# Reading the interface between a minibinder and a bacterial hydrolase

The surface covered here belongs to a bacterial protein of the alpha/beta hydrolase family. It takes in a strand at the start of the chain, the faces of several helices and the loops between them, mixing nonpolar and charged side chains. The binder has 71 residues.

Target sequence: MLLLDSPLLGGWRAKALGAIKTTQLVGSVSPGAVSRKRRHRWPSLDEALEHFAHKKAFAKWEPQVLQDYVAHCTHDDEDGQRVLSFDRDIETAIYNTLPDNLDRLLRRHPLKCEVAFIGGRASLEMKQVGTTMTQQVTQGRMMMLDGSHLFPMEKPLATAAAIEAALHGFDF

Starting binder: QLIIKVFNVPEEVIEALISFLKPLREKYPNMEVLAGPFTEEELDKIFEYLEDREDAVAIIMDLSSAILYAN

Predicted complex (target, then binder):
Amino acid sequence: MLLLDSPLLGGWRAKALGAIKTTQLVGSVSPGAVSRKRRHRWPSLDEALEHFAHKKAFAKWEPQVLQDYVAHCTHDDEDGQRVLSFDRDIETAIYNTLPDNLDRLLRRHPLKCEVAFIGGRASLEMKQVGTTMTQQVTQGRMMMLDGSHLFPMEKPLATAAAIEAALHGFDF
Amino acid sequence: QLIIKVFNVPEEVIEALISFLKPLREKYPNMEVLAGPFTEEELDKIFEYLEDREDAVAIIMDLSSAILYAN
């Protein structure tokens, strides 16, 4: 098994992370001015791409990855506007189904294969969680890349090469 | 050799990962990619399948932030 910046949590830390995600979700579905003040519609694909290219969250993404993301994660609506293919319900589903209990899944399903980890050096998610349980489960099969939690989007070819290197280290 | 990939993202995000997946698909032509989000029951079935296999490799990633930042 290969974990890409996916934290292994045990006990109270897994519960704390789940509670944080639930708190963020509740804020997201507030019934008042429910319209999130984010732009979801653009006159064209090029204008959608220009919008994402200027957002700080996407600034470190490989340009081809961002282009592919916008092309595949938006579509034309019936009015000829370019819209996100994701709605608010998919955000809720993602929060409710995130594997913040990966530790429980691995205890319930003891794997026969080896485990390794690839992390982003700038990952805030891993900085908050730590690596103690990950190191035990991987038996020290850990490597770091320059990137955030989203390093597959920032460095797609380096990520693919790191995956291949990790797979070559496994005993088949 | 069978390789199984698990992603916690919808199929649209997986289809957008062209630059990442292309070198892996070329080297591992039998690679499967599973779209999420997954329920706890679906994750249990995926992991049950993996525990029965010695030749399976699972890649677990959570790219949900890419969806949340877009909204």

All structures and binding effects here are computed estimates, which only experiments could confirm. Each round mutates the binder and compares it with the template, the best design so far.

## Round 1: K27N + D62I

Problem: What happens when helix 1 and strand 3 each lose a charge?

Solution: Predicted binding is far weaker, and the starting design remains the template. Binder Lys27 forms a salt bridge with target Glu164, and the backbone of Asp62 hydrogen-bonds to target His149. Asparagine lacks lysine's charge and reach, but the variant has no reliable placement on the target, so neither mutation can be singled out.

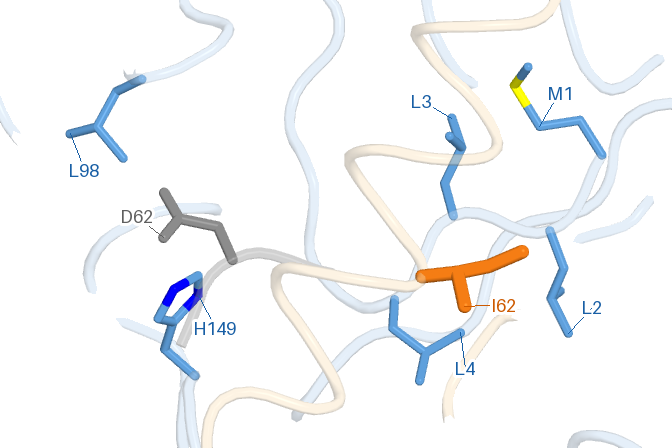
D62I, with the variant laid onto the earlier pose near target Leu4, Leu98 and His149, shows the old side chain in gray, the new in orange and target residues in blue. These views use one predicted model apiece and draw its polar contacts as dashes; the description keeps to bonds found in a majority of the models.

## Round 2: V13W + E15L + F20Q

Problem: How does helix 1 respond to two larger or greasier residues and one polar one?

Solution: The variant comes out behind in the prediction. Binder Phe20 lies against target Pro156, Thr159, Ala160 and Ile163, whereas Gln20 keeps only Pro156 and turns toward Val65. Trp13 trades target Cys73 and Phe86 for Trp61, Leu150 and Met153, while position 15 stays on His72. The binder shifts, perhaps because both anchors change.

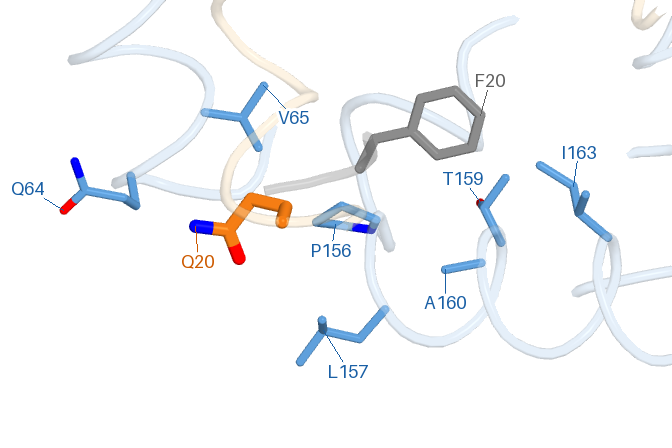
F20Q is shown with target Val65, Pro156, Thr159, Ala160 and Ile163.

## Round 3: F20R + E54Q

Problem: What about arginine at position 20, with a neutralized loop residue?

Solution: Predicted binding is reduced. Arg20 gains a salt bridge with target Glu62 but, like glutamine, leaves Thr159, Ala160 and Ile163. Gln54 only grazes target Lys112, which Glu54 rests against. The new charge pair probably cannot repay the lost nonpolar packing.

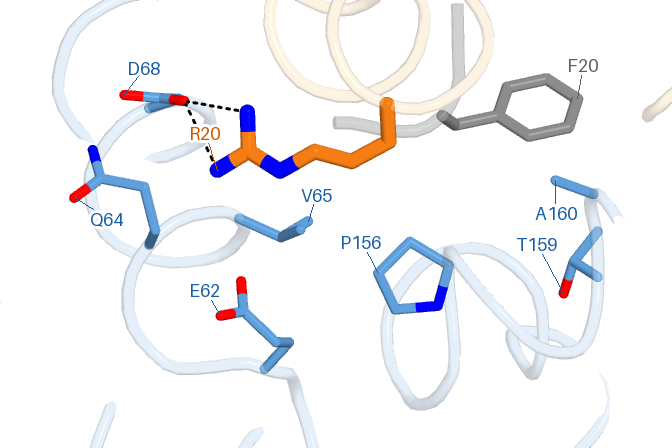
F20R is shown with target Glu62, Gln64, Val65, Pro156 and Ala160.

## Round 4: F7G + E51S + Y69F

Problem: What follows from trimming side chains in strand 1, helix 2 and helix 3?

Solution: Predicted binding is stronger, and all three mutations enter the template. Binder Phe69 keeps tyrosine's packing against target Ala57, Phe58 and Leu150, a nonpolar setting that may have little use for a hydroxyl. Ser51 still touches target His109 without glutamate's hydrogen bond, and position 7 has no lasting contact either way. Binder Tyr28 gains hydrogen bonds to target Glu164 and His168. No single mutation can claim the gain.

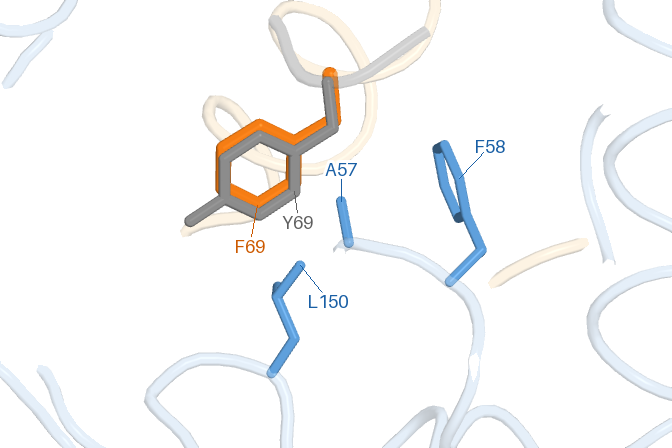
Y69F is shown with target Ala57, Phe58 and Leu150.

## Round 5: S64E + S65N

Problem: Do longer polar side chains at the start of helix 3 matter?

Solution: Predicted binding is essentially unchanged, so the template stays. Both binder serines only brush the target. Glu64 remains marginal, while Asn65 hydrogen-bonds to target Glu125 and meets His149 and Leu150. That bond may merely replace one with water.

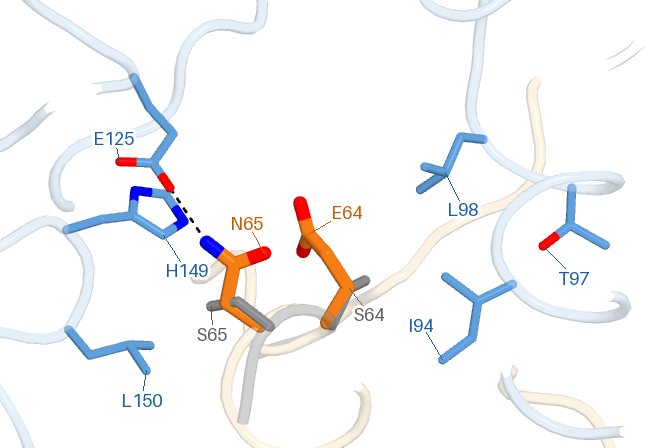
S65N and S64E are shown with target Ile94, Leu98, Glu125, His149 and Leu150.

## Round 6: P10V + T39S + D44H

Problem: What is the effect of two loop mutations plus histidine in helix 2?

Solution: The set is predicted to be harmless, but is not kept. Binder positions 10 and 39 retain target Phe86 and Thr97, respectively. His44 still meets target Leu105 but loses aspartate's salt bridge to Arg108 and hydrogen bonds to His109. These bonds look dispensable, unless new packing by binder Val9 compensates.

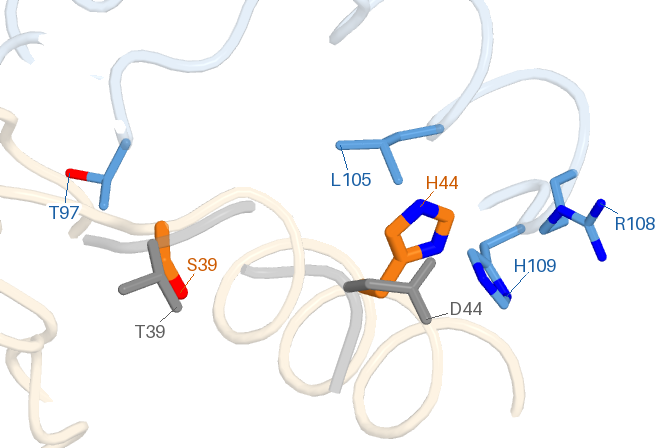
D44H and T39S are shown with target Thr97, Leu105, Arg108 and His109.

## Round 7: L21V + L24I + A58S

Problem: How do conservative swaps in helix 1 and strand 3 fare?

Solution: The variant comes out level in the prediction and is set aside. Binder Ile24 keeps leucine's contacts with target Ala160 and Ile163, and Val21 gives up only a faint touch. Ser58 preserves the pairing with target Leu2, which runs through the backbone.

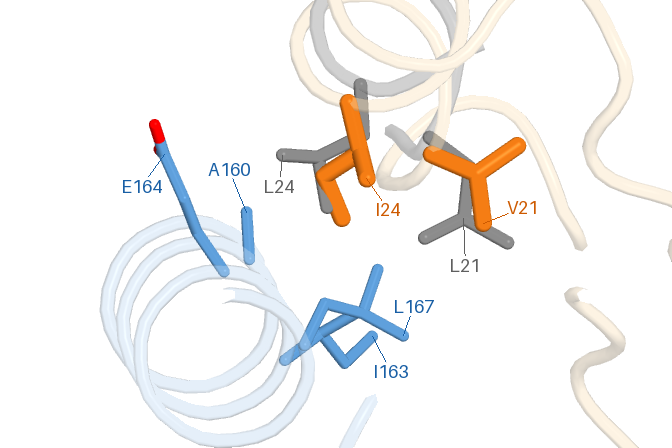
L24I and L21V are shown with target Ala160, Ile163, Glu164 and Leu167.

## Round 8: F47W + D62T + N71E

Problem: What does a larger ring in helix 2 do, alongside mutations in strand 3 and at the tail?

Solution: Together they are predicted to destabilize the complex. Binder Trp47 extends phenylalanine's contacts with target Leu106 and His109 to Met1, Leu102, Leu105 and Leu111. Thr62 hydrogen-bonds to target Ser6, and Glu71 replaces a backbone hydrogen bond to target Arg38 with a salt bridge. Despite losses elsewhere, these contacts do not readily explain the setback.

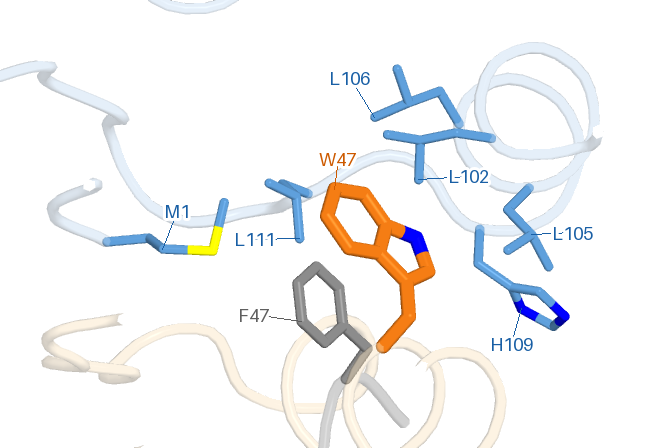
F47W is shown with target Met1, Leu102, Leu105, Leu106, His109 and Leu111.

## Round 9: M61V + D62Y + L68H

Problem: What comes of reshaping the end of strand 3 and placing histidine in helix 3?

Solution: Predicted binding is weaker. Binder Val61 keeps target Leu4 but loses methionine's reach to Pro152. His68 meets target Tyr95 instead of Glu91 and Ile94. Tyr62 adds contacts with target Ser6 and His149, which may not offset the lost nonpolar packing.

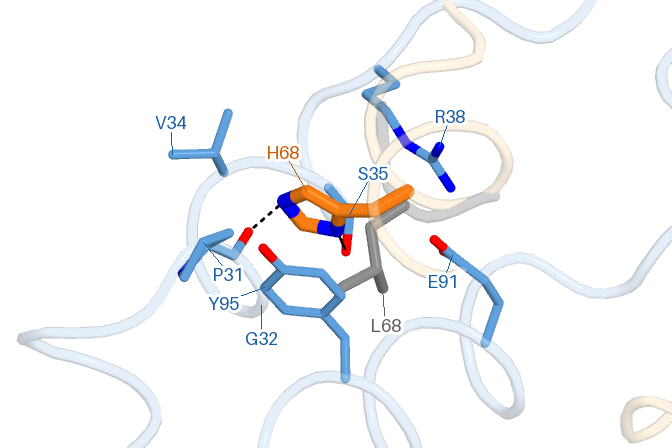
L68H is shown with target Arg38, Glu91 and Tyr95.

## Round 10: E40K + F47L

Problem: How does helix 2 take a charge reversal and the loss of a ring?

Solution: Predicted binding holds about steady, and the template stands. Binder Lys40 pairs with target Asp100, where glutamate has no stable partner. Leu47 retains target Leu106 and His109 and adds Leu105, suggesting that this site does not require an aromatic ring.

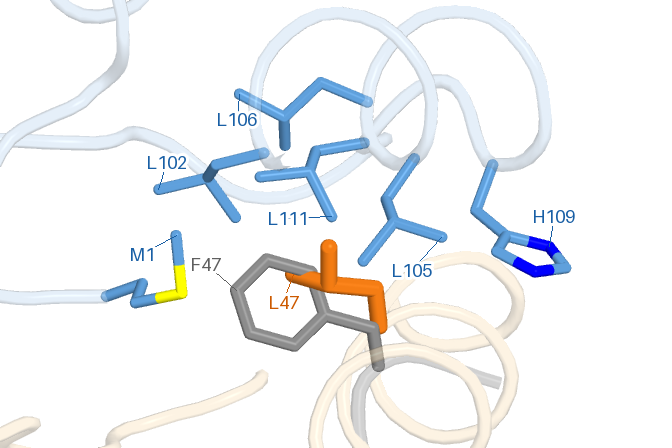
F47L is shown with target Leu102, Leu105, Leu106 and His109.

## Round 11: Y28H + A66Q + F69T

Problem: What happens with histidine after helix 1 and two polar residues in helix 3?

Solution: The combination is predicted to be harmful. Binder Thr69 loses the ring's packing on target Ala57, Phe58 and Leu150. Gln66 leaves alanine's place against target Trp61 to hydrogen-bond with Glu125, and His28 drops tyrosine's bonds to target Glu164 and His168. Helix 3 appears to lose its nonpolar footing.

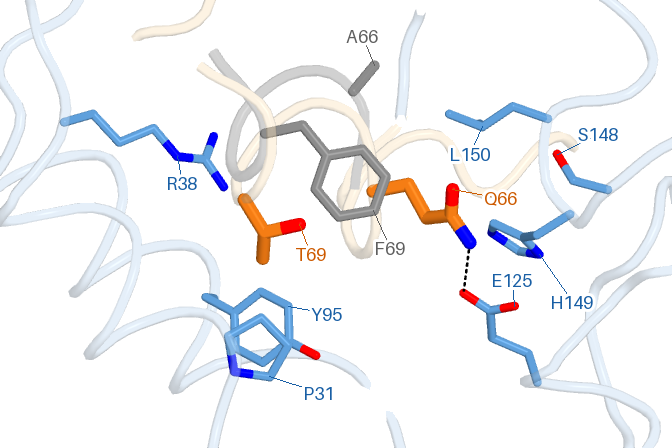
F69T and A66Q are shown with target Tyr95, Glu125 and Leu150.

## Round 12: K27I + Y28P

Problem: What if the end of helix 1 becomes nonpolar?

Solution: This variant falls behind in the prediction. Binder Ile27 cannot make lysine's salt bridge to target Glu164. Pro28 keeps target Leu167 but loses tyrosine's hydrogen bonds to Glu164 and His168. Removing both side-chain partners of that glutamate is a plausible cause.

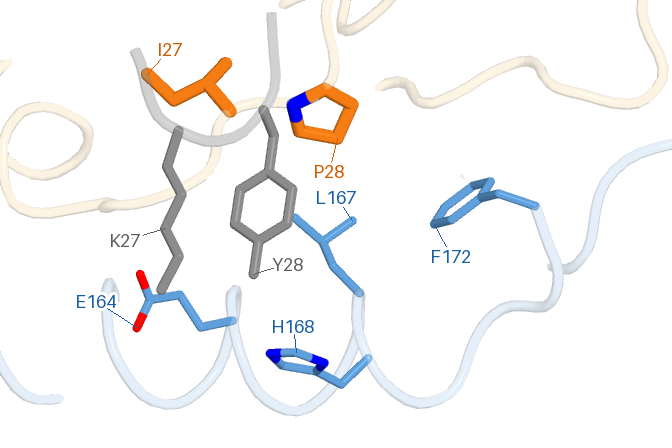
Y28P and K27I are shown with target Glu164, Leu167 and His168.

## Round 13: F20M + E48L + F69G

Problem: How does the binder fare with two phenylalanines replaced and a leucine in helix 2?

Solution: Predicted binding is sharply reduced. Binder Gly69 keeps a backbone hydrogen bond to target Lys55 but has no side chain for Ala57, Phe58 and Leu150. Met20 retains most of phenylalanine's contacts, losing target Thr159, and position 48 stays on target His109. Glycine, which also weakens helices, is the likeliest culprit, though it is not tested alone.

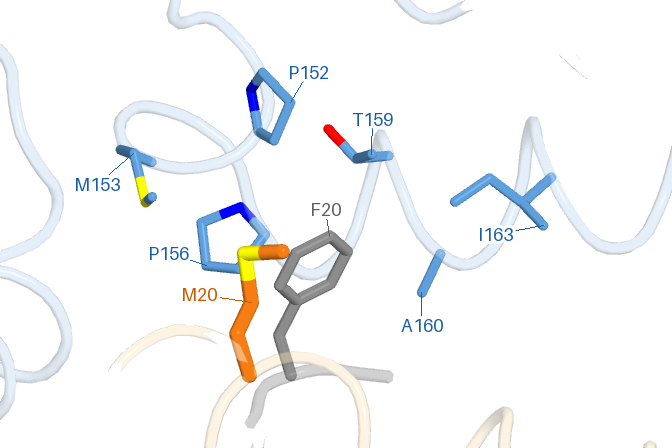
F20M is shown with target Pro152, Met153, Pro156 and Thr159.

## Round 14: V13L + S51G + S64E

Problem: What does one mutation in each helix achieve here?

Solution: Predicted binding is much the same, and none is kept. Binder Leu13 meets the same target residues as valine: Tyr69, His72, Cys73 and Phe86. Gly51 lets go of target His109, while Glu64 settles against target Ile94 and Leu98. The swap at 13 seems easily accommodated.

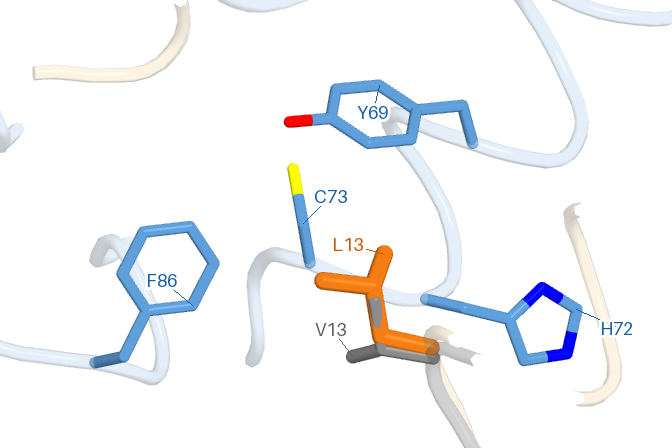
V13L is shown with target Tyr69, His72, Cys73 and Phe86.

## Round 15: V57P + A66G + I67E

Problem: What follows from proline in strand 3, with glycine and glutamate in helix 3?

Solution: The prediction puts this variant behind. Binder Glu67 abandons isoleucine's nonpolar patch of target Phe86, Ile90 and Ile94 for Ala57, probably because a charge suits that patch poorly. Gly66 loses target Trp61 and the backbone bond to target Tyr69. Pro57 keeps target Phe172 and adds Leu167.

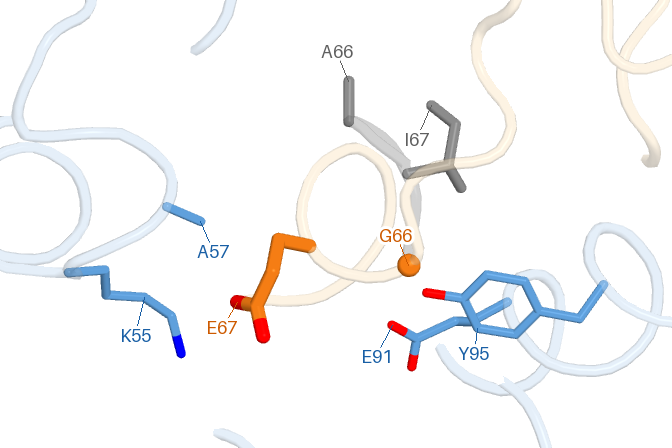
I67E and A66G, with the old binder laid onto the new pose, are shown with target Lys55, Ala57, Glu91 and Tyr95.

## Round 16: F20L + L43E

Problem: What about leucine at position 20, with a new charge in helix 2?

Solution: Predicted binding is improved, and both mutations join the template. Binder Leu20 keeps target Pro156 and Thr159, exchanging Pro152 and Met153 for Ala160. Glu43 retains target Leu105 but loses Pro99. Binder Leu2, Asn8 and Pro10 gain contacts, while Val13 loses some. A compact nonpolar residue may seat helix 1 better, though the mutations' contributions cannot be separated.

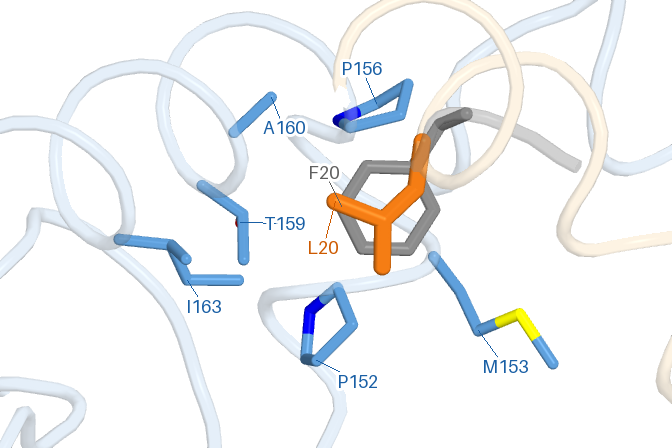
F20L is shown with target Pro152, Met153, Pro156, Thr159 and Ala160.

## Round 17: L17H + E43Y + A66L

Problem: What do histidine in helix 1, tyrosine in helix 2 and leucine in helix 3 do together?

Solution: They are predicted to destabilize the complex severely. Binder His17 puts a polar ring on target Met153 in leucine's place, and Tyr43 moves from target Leu105 to Pro99 and Leu102. Leu66 keeps target Trp61 and adds Leu150, but loses the backbone bond to target Tyr69. The binder shifts, bringing its Glu40 near the like-charged target Asp100. Crowding at position 66 may contribute.

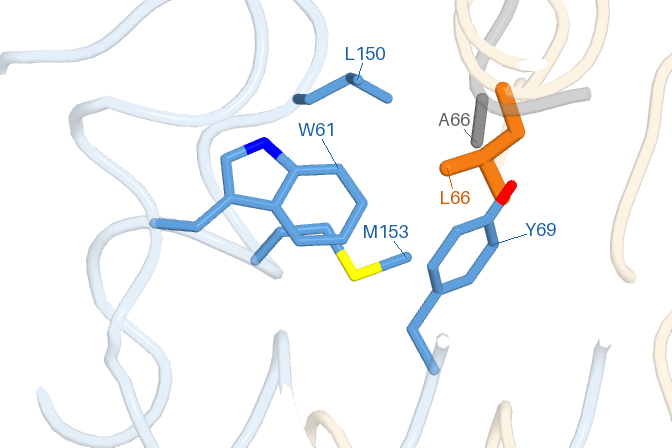
A66L is shown with target Trp61, Tyr69, Leu150 and Met153.

## Round 18: S19W + S64F + N71Y

Problem: What is the effect of aromatic rings in helix 1, helix 3 and the tail?

Solution: Predicted binding is about unchanged, so the template stays. Binder Trp19 keeps target Pro156, adds Gln64 and Val65, and hydrogen-bonds to Asp68. Phe64 swaps target Ile94 for Leu98. Tyr71 trades a backbone bond to target Lys55 for packing on Leu84 and Glu91. The added contacts bring no evident benefit.

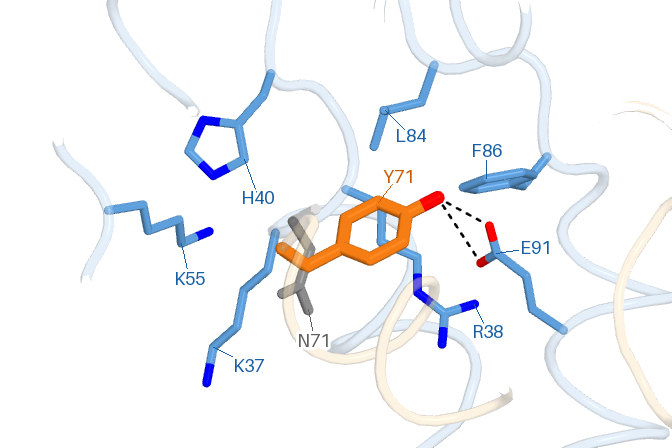
N71Y is shown with target Lys55, Leu84 and Glu91.

## What this target wants from a binder

The best design comes from round 16 and carries F7G + F20L + L43E + E51S + Y69F. Its predicted binding is far stronger than the starting design's, and its interface is modelled with confidence.

Final binder: QLIIKVGNVPEEVIEALISLLKPLREKYPNMEVLAGPFTEEEEDKIFEYLSDREDAVAIIMDLSSAILFAN

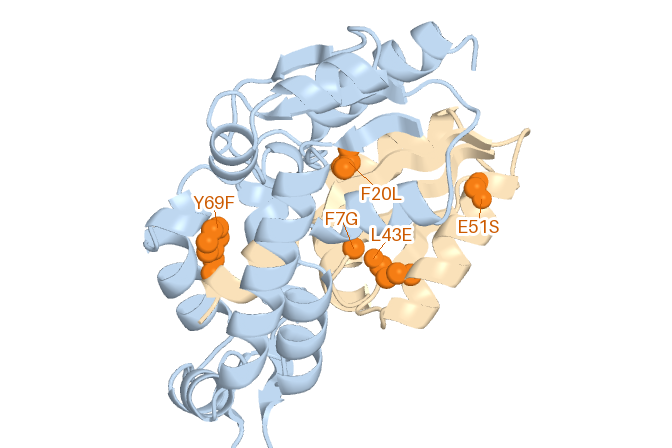
The whole final complex shows the target in pale blue, the binder in pale orange and the side chains that differ from the start as orange spheres.

Because mutations come in groups, preferences at single positions are inferences. The predictions favor keeping strand 3, where binder Ala58 and Ile60 pair through the backbone with target Leu2 and Leu4, and surrounding it with well-fitted nonpolar side chains. These are leucine at 20 against target Pro156, Thr159 and Ala160; phenylalanine or leucine at 47 against target Leu105 and Leu106; isoleucine at 67 against target Phe86, Ile90 and Ile94; and phenylalanine at 69 against target Ala57, Phe58 and Leu150.

They also favor retaining binder Ala66 beside target Trp61, Lys27 paired with target Glu164, Tyr28 against target Leu167, and Asp62, since every variant replacing one of these falls behind. Positions 19, 44, 51, 64 and 65 appear more forgiving. The changes to avoid are polar residues at 20 or 67, a small side chain at 69, and bulk added merely to make more contacts.